The site on this STAS/SEC14 domain-containing protein from Psychrosphaera posed a mixed chemical problem. Its helices presented nonpolar side chains bordered by charged ones, while a neighboring glycine-containing loop offered mostly backbone. A binder had to cover the greasy surface without stranding polar groups away from water.

Target sequence: MKYDIHVKDAVIKLSMFGSFNLDIARAITKKIRVIIESLNNQPFYILVDLSTIEGGTPDGFEQGRQFNIWLDSQNLKAKAIICHSPLFRSISESRVRSSDIQLIKYFNNEADALRWFDELSLGNVN

Starting minibinder, 65 residues: MKIKVKLVIRKPDKNGKLKIVAEADVEIDVEDIYSEKIIDLFDELAKKKGIKAEKKDFYVGPPDN

Predicted structure:
Amino acid sequence: MKYDIHVKDAVIKLSMFGSFNLDIARAITKKIRVIIESLNNQPFYILVDLSTIEGGTPDGFEQGRQFNIWLDSQNLKAKAIICHSPLFRSISESRVRSSDIQLIKYFNNEADALRWFDELSLGNVN
Amino acid sequence: MKIKVKLVIRKPDKNGKLKIVAEADVEIDVEDIYSEKIIDLFDELAKKKGIKAEKKDFYVGPPDN
Repeated sequence: MKYDIHVKDAVIKLSMFGSFNLDIARAITKKIRVIIESLNNQPFYILVDLSTIEGGTPDGFEQGRQFNIWLDSQNLKAKAIICHSPLFRSISESRVRSSDIQLIKYFNNEADALRWFDELSLGNVN
Repeated sequence: MKIKVKLVIRKPDKNGKLKIVAEADVEIDVEDIYSEKIIDLFDELAKKKGIKAEKKDFYVGPPDN
């Protein structure tokens, strides 16, 4: 299994394992796009678990960059990234710095990320 | 911003298992991963090792260490 996508309580959780290529990146982004469109512009959160990711192809990284451009126009309240790798953190930061639209934080574990989402929800985050 | 990455060229063996046929640690600007510059670096690595490779064989990951 190279990835898993799970939806609960308006949180879309993506977990990525090992390495990815363009086909995998396309499958992931297509599934998440369908989920987001099914929400009918209701607000949502994204949790990305990259704790075991090992790498990717350049065109796979480009697919992710293009997806983040599309995501900037969606009703995303916050994105939490579980990441231990300085490389993947730098790549993730490069995807969003140019837009300054997404509210993003980095965590070492899922529990802290979900706690952050709960705090944002209590504050009536848009 | 400069980051250290490992360029890896992988090809399937007879059993379909991906095997590393070339690799090198390089320093790049993070934005290079999205440009032809990263492809040029892979092409240089392939030439140096005397292998034929396509973009689907190119893999970027963390450096050794």

All structures and effects on binding here were computed, not measured, and reflect how a model judged the interface.

At the start, the binder's third strand lay along the target loop, with a backbone hydrogen bond between binder V60 and target G56. That strand and the second helix surrounded target P58, while the first helix covered target F61 and I91. Each variant was made from, and compared with, the best design so far, called the parent sequence. Substitutions always refer to the binder.

## Variant 1: F58->P

Binder F58, in the third strand, rested against target P58. After F58->P, the binder was predicted to bind far more loosely. The new proline only grazed target T57 and P58, and binder I39 also lost its hold on target P58. Proline lacks an amide hydrogen and restricts the backbone, so it probably distorted the strand as well as removing nonpolar bulk.

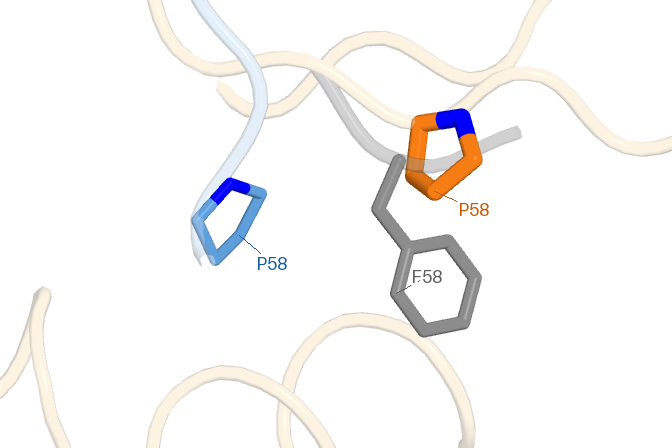
F58->P beside target P58, with the old side chain in gray, the new one in orange and target residues in blue. Throughout, dashed lines are the polar contacts of just the one model drawn; the text counts only contacts that most of the models share.

## Variant 2: R10->W/Y59->L

Binder R10, in the first strand, hydrogen-bonded to target S19. Binder Y59, in the third, covered target S19 and E54 to G56, bonding to the backbone of E54 and G55. With both substitutions swapped in, the design ended up a weaker binder in the model. W10 found no stable partner, and L59 kept some packing but lost target E54 and the hydrogen bonds. Either substitution could have been responsible.

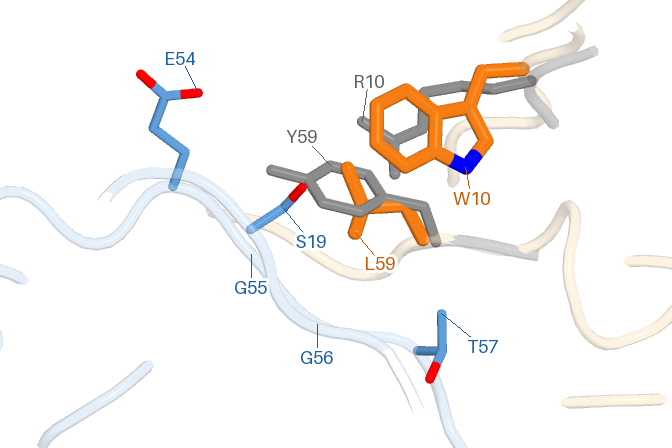
R10->W/Y59->L with target S19 and E54 to T57.

## Variant 3: F42->L/F58->D

Binder F42, in the second helix, just brushed target P58, which F58 contacted more fully. The F42->L/F58->D change hurt predicted binding badly. L42 made no lasting contact, D58 only skimmed the target, and binder V30 and I39 each lost packing. New polar links, from binder K56 to target D23 and binder D57 to target N21, did not compensate. A charge in a nonpolar position was a plausible cause, though L42 may have contributed.

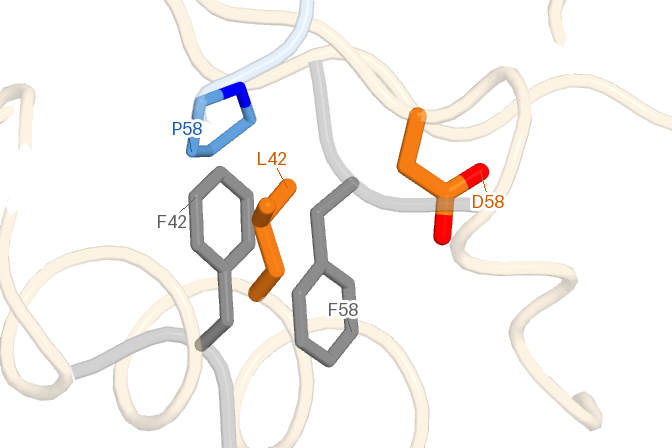
F42->L/F58->D near target P58.

## Variant 4: V5->R

Binder V5, in the first strand, sat against target L87. After V5->R, the binder was expected to bind much more loosely. The model could not place it with confidence, so no new contacts could be trusted. A long, charged side chain presumably suited this small nonpolar space poorly.

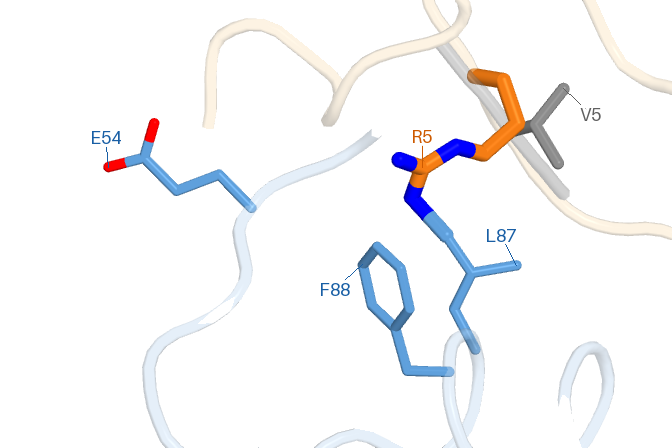
V5->R with target E54, L87 and F88.

## Variant 5: R10->N/V30->H

Binder R10 bonded to target S19, and V30, in the first helix, touched target S90, I91 and S94. Swapping in R10->N/V30->H gave a weaker predicted binder. N10 had no steady contact, and H30 retained only target S94. Asparagine was probably too short to replace arginine, and histidine may have been too polar for target I91, but the effects could not be separated.

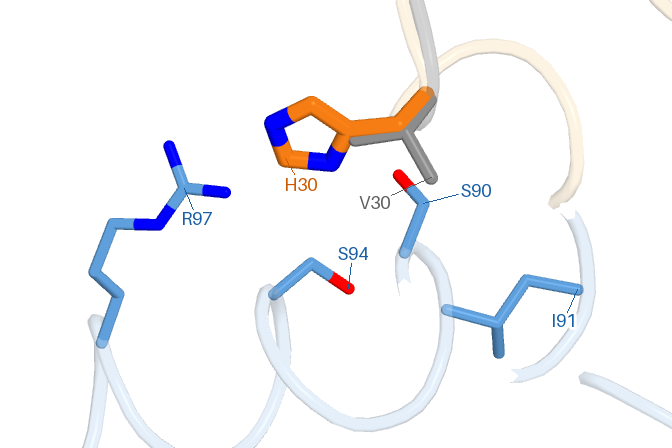
V30->H with target S90, I91, S94 and R97.

## Variant 6: Y59->F

Binder Y59 both lay across the target loop and hydrogen-bonded to its backbone. The Y59->F change, which removed only the hydroxyl, was neutral for computed binding. F59 still covered target S19 and E54 to G56 without the hydrogen bonds, suggesting that those bonds did little more than replace bonds to water. The starting design remained the parent sequence.

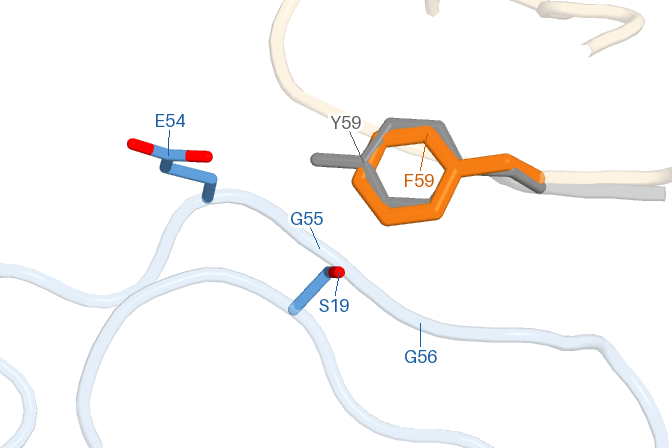
Y59->F with target S19, E54, G55 and G56.

## Variant 7: M1->N/V8->A

Neither binder M1, at the chain's tip, nor V8, in the first strand, touched the target consistently. After M1->N/V8->A, the binder was predicted to bind tighter, and this became the parent sequence. N1 hydrogen-bonded to target R97, which also gained a salt bridge from binder E31. A8 made no steady contact, and binder I39 slipped off target P58. Engaging the arginine may have helped, although an indirect effect of A8 was also possible.

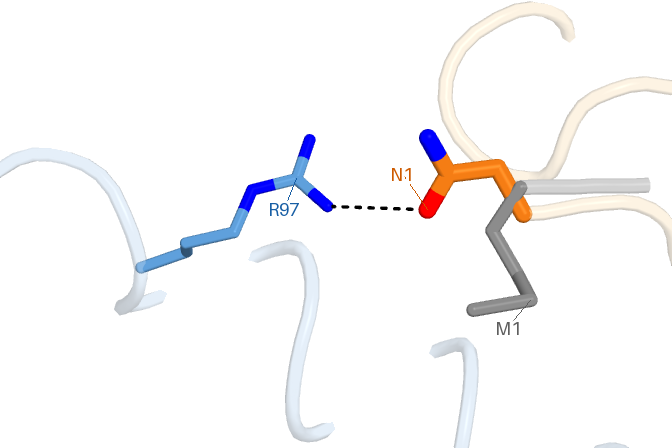
M1->N beside target R97.

## Variant 8: K4->W/Y34->H

Binder K4, in the first strand, grazed target L87. Binder Y34, in the first helix, lay against target F61, E62 and R65 and bonded to S94. With K4->W/Y34->H swapped in, modelled binding ended up much like that of the parent sequence, which was kept. W4 had no stable contact, while H34 held on to target F61 and R65, so a smaller ring perhaps sufficed. Binder I39 regained target P58, and binder P62 lost target F88.

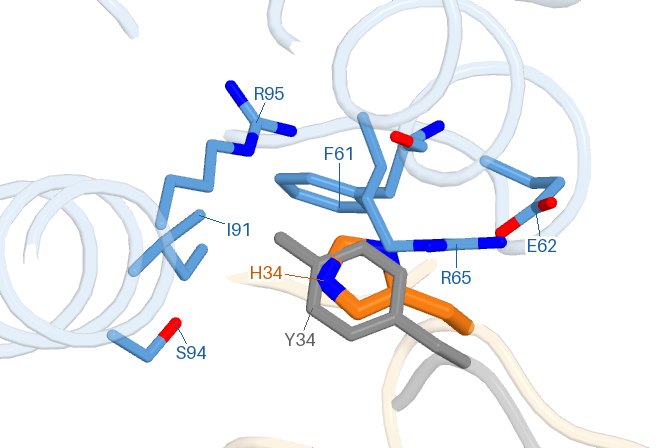
Y34->H with target F61, E62, R65, I91, S94 and R95.

## Variant 9: I38->L/Y59->N

Binder I38, in the second helix, touched target P58, while Y59 covered target S19, G55 and G56 and bonded to the E54 backbone. The I38->L/Y59->N change severely hurt predicted binding. L38 kept its contact, and N59 touched target G55 and hydrogen-bonded to S19 and the G56 backbone. The salt bridge to target R97 disappeared. The new hydrogen bonds probably could not replace a broad nonpolar surface, though leucine's different shape may also have mattered.

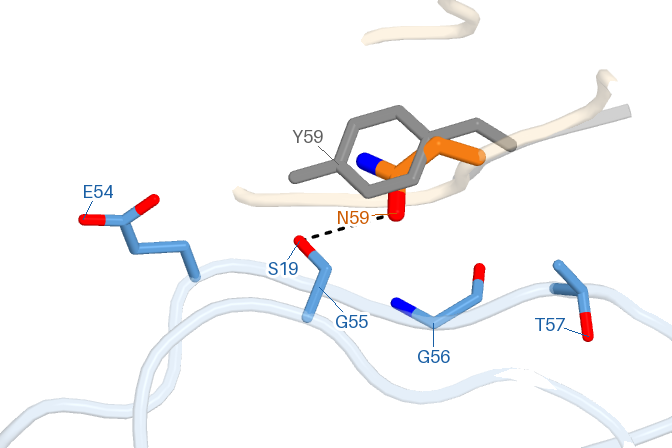
Y59->N with target S19 and E54 to T57.

## Variant 10: F58->M/V60->I

Binder F58 and V60 both leaned on target P58, and V60 made the backbone bond to target G56. After F58->M/V60->I, the binder was expected to bind tighter, and both substitutions joined the parent sequence. Those contacts survived, and I60 also reached target F61, although binder E31 lost its salt bridge. Isoleucine's extra carbon plausibly filled spare space, but the flexible methionine may have shared the credit.

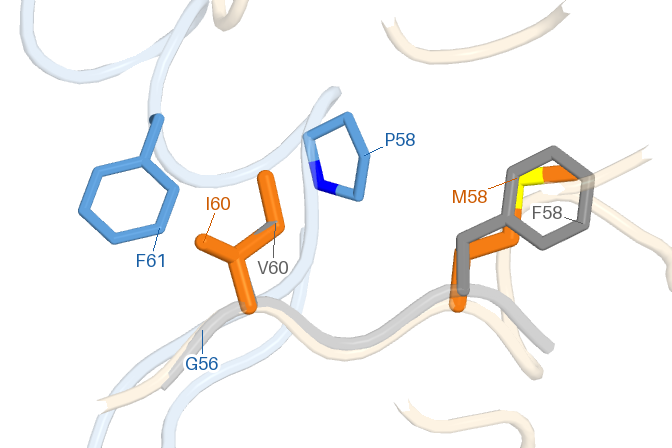
F58->M/V60->I with target G56, P58 and F61.

## Variant 11: R10->K/Y59->W

Binder R10 and Y59 both met target S19, with Y59 extending over target E54 to G56. Swapping in R10->K/Y59->W left predicted binding about level with the parent sequence, and neither was adopted. K10 scarcely reached target S19, while W59 gave up the backbone hydrogen bond and covered target S19, F20, G56 and T57. This surface seemed able to accept a larger ring in a shifted position.

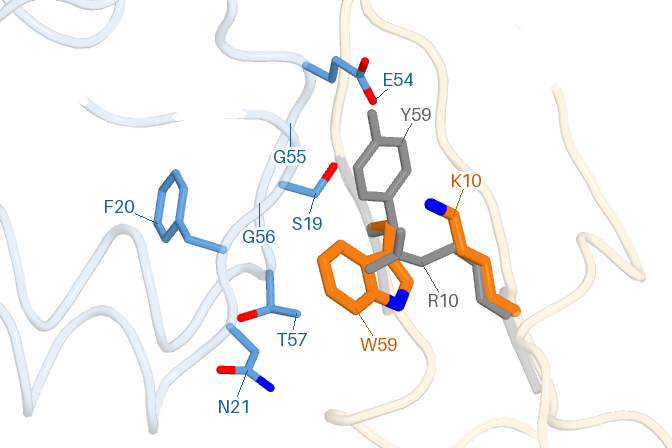
R10->K/Y59->W with target S19 to N21 and E54 to T57.

## Variant 12: K4->Y/K56->A

Binder K4 lightly touched target L87, as did the binder's loop residue K56 with target T57. The K4->Y/K56->A change hurt binding in the model. Y4 remained a marginal contact, A56 made no steady one, and binder R10 lost its bond to target S19. The small local changes did not explain the result, so the effect may have been indirect.

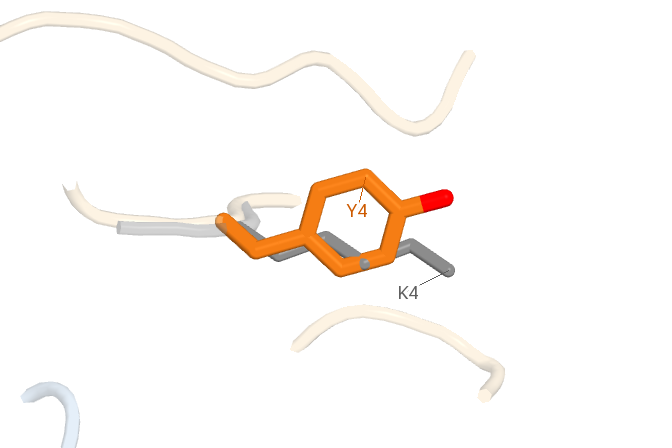
K4->Y, with no target residue close enough to be drawn.

## Variant 13: Y59->I/I60->M

Binder Y59 spanned target S19 and E54 to G56, and I60 engaged target G56, P58 and F61. After Y59->I/I60->M, the binder was predicted to bind as before, and the parent sequence stood. I59 touched only target G55 and G56, while M60 preserved both the packing and the backbone bond. An aromatic ring at binder position 59 thus appeared dispensable, at least alongside M60.

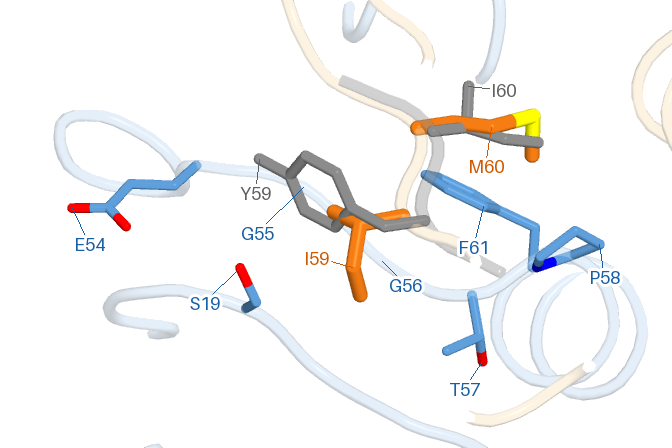
Y59->I/I60->M with target S19, E54 to P58 and F61.

## Variant 14: V30->L

In the parent sequence, V30 contacted target I91 and S94. With V30->L swapped in, computed binding ended up about the same, and valine was retained. L30 traded target S94 for S90 while keeping I91, and binder P62 lost target L87. Nonpolar contact with target I91 may have mattered more than which serine was covered.

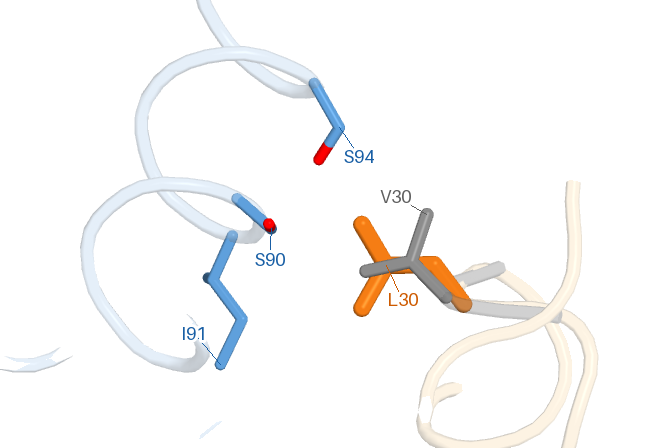
V30->L with target S90, I91 and S94.

## Variant 15: I38->R

Binder I38 formed part of the nonpolar cover over target P58. The I38->R change greatly hurt predicted binding. R38 still lay against that proline, and binder I3 and V30 even gained contact with target S90, so the contacts alone did not account for the drop. A likely cost was partly removing a charged group from water without giving it a partner.

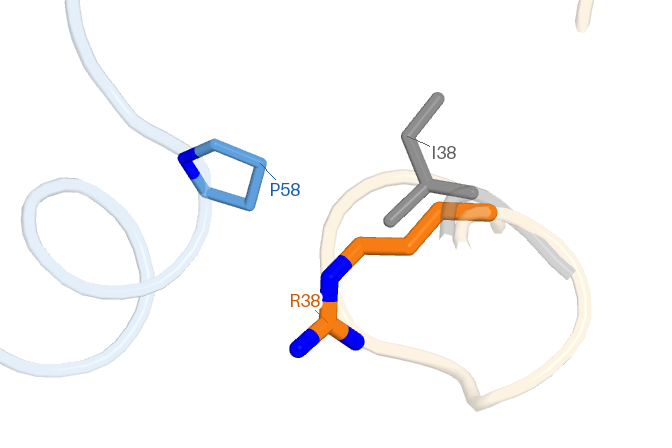
I38->R beside target P58.

## Variant 16: V5->F

Binder V5 offered target L87 a small, branched side chain. After V5->F, the binder was expected to bind far more loosely. F5 still touched that leucine, but binder P62 lost it while I60 gained it. Binder I33 left target F61, and Y59 replaced R10 in bonding to target S19. Such scattered rearrangement suggested that the ring was too bulky and shifted the binder on the site.

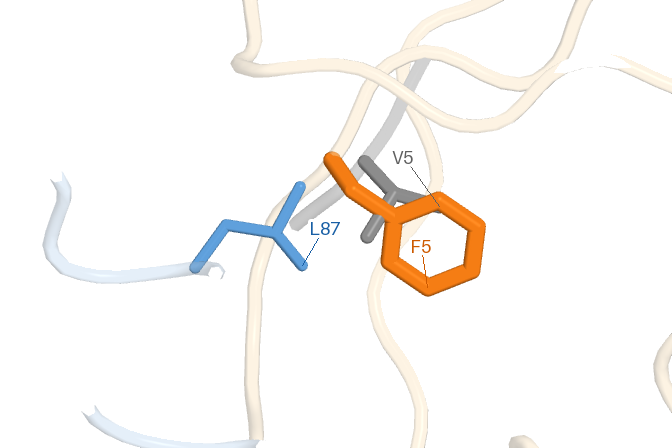
V5->F beside target L87.

## Variant 17: G61->V

Binder G61, in the third strand, made only glancing contact with target E54, G55 and L87. Swapping in G61->V produced a stronger predicted binder, which became the parent sequence. V61 touched the same residues just as lightly, and binder M58 lost its packing against target P58, so contacts did not explain the gain. Valine favors strand geometry much more than glycine does and may have steadied this segment.

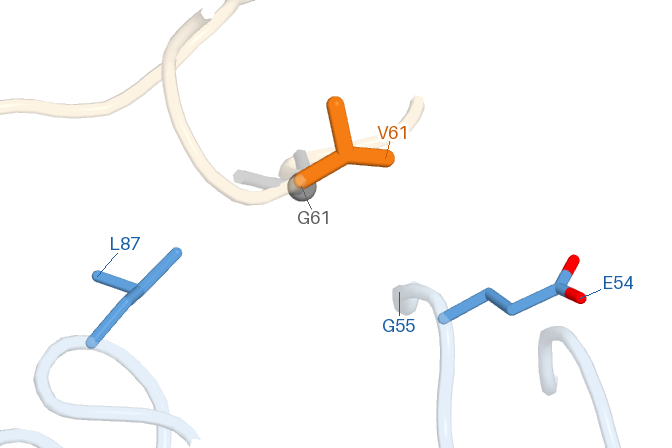
G61->V with target E54, G55 and L87.

## The resulting design

The best design carried M1->N/V8->A/F58->M/V60->I/G61->V. It was predicted to bind far better than the starting design, and its interface was modelled with confidence.

Final sequence: NKIKVKLAIRKPDKNGKLKIVAEADVEIDVEDIYSEKIIDLFDELAKKKGIKAEKKDMYIVPPDN

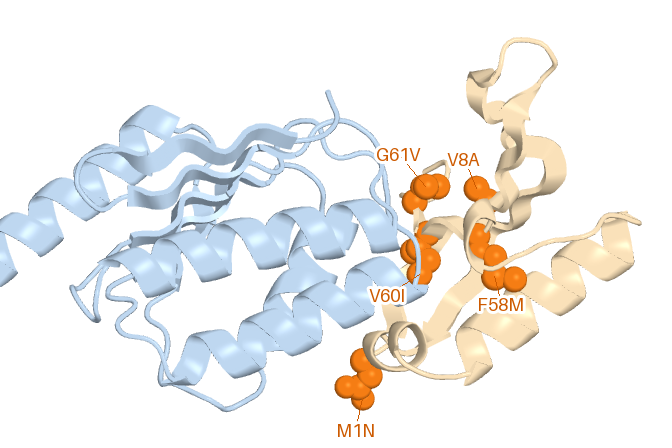
The whole final complex, with the target in pale blue, the binder in pale orange and side chains that differ from the start as orange spheres.

## What this target wants

The predictions favored a strand held against the target loop by a backbone bond from binder position 60 to target G56. Isoleucine or methionine at 60 reached target P58 and F61, and valine did better than glycine at binder position 61. Position 59 suited a sizable, largely nonpolar side chain and did not need a hydroxyl. Phenylalanine was tolerated there alone, and tryptophan and isoleucine in paired substitutions, though the pair containing leucine lost ground.

Around that strand, the favored design placed binder I38 and I39 on target P58, a small V5 on target L87, and P62 on target L87 and F88. Its first helix covered target I91 and F61 with an aliphatic residue at 30, isoleucine at 33 and a ring at 34. A long, basic side chain at binder position 10 seemed to suit target S19, although that position was never changed alone. The polar links to target R97 did not persist in the final interface.

The predictions argued against bulk at binder position 5, charge at 38 and proline at 58, and, less directly, against aspartate at 58 and asparagine at 59. Where nonpolar cover was given up, added hydrogen bonds and salt bridges did not rescue predicted binding.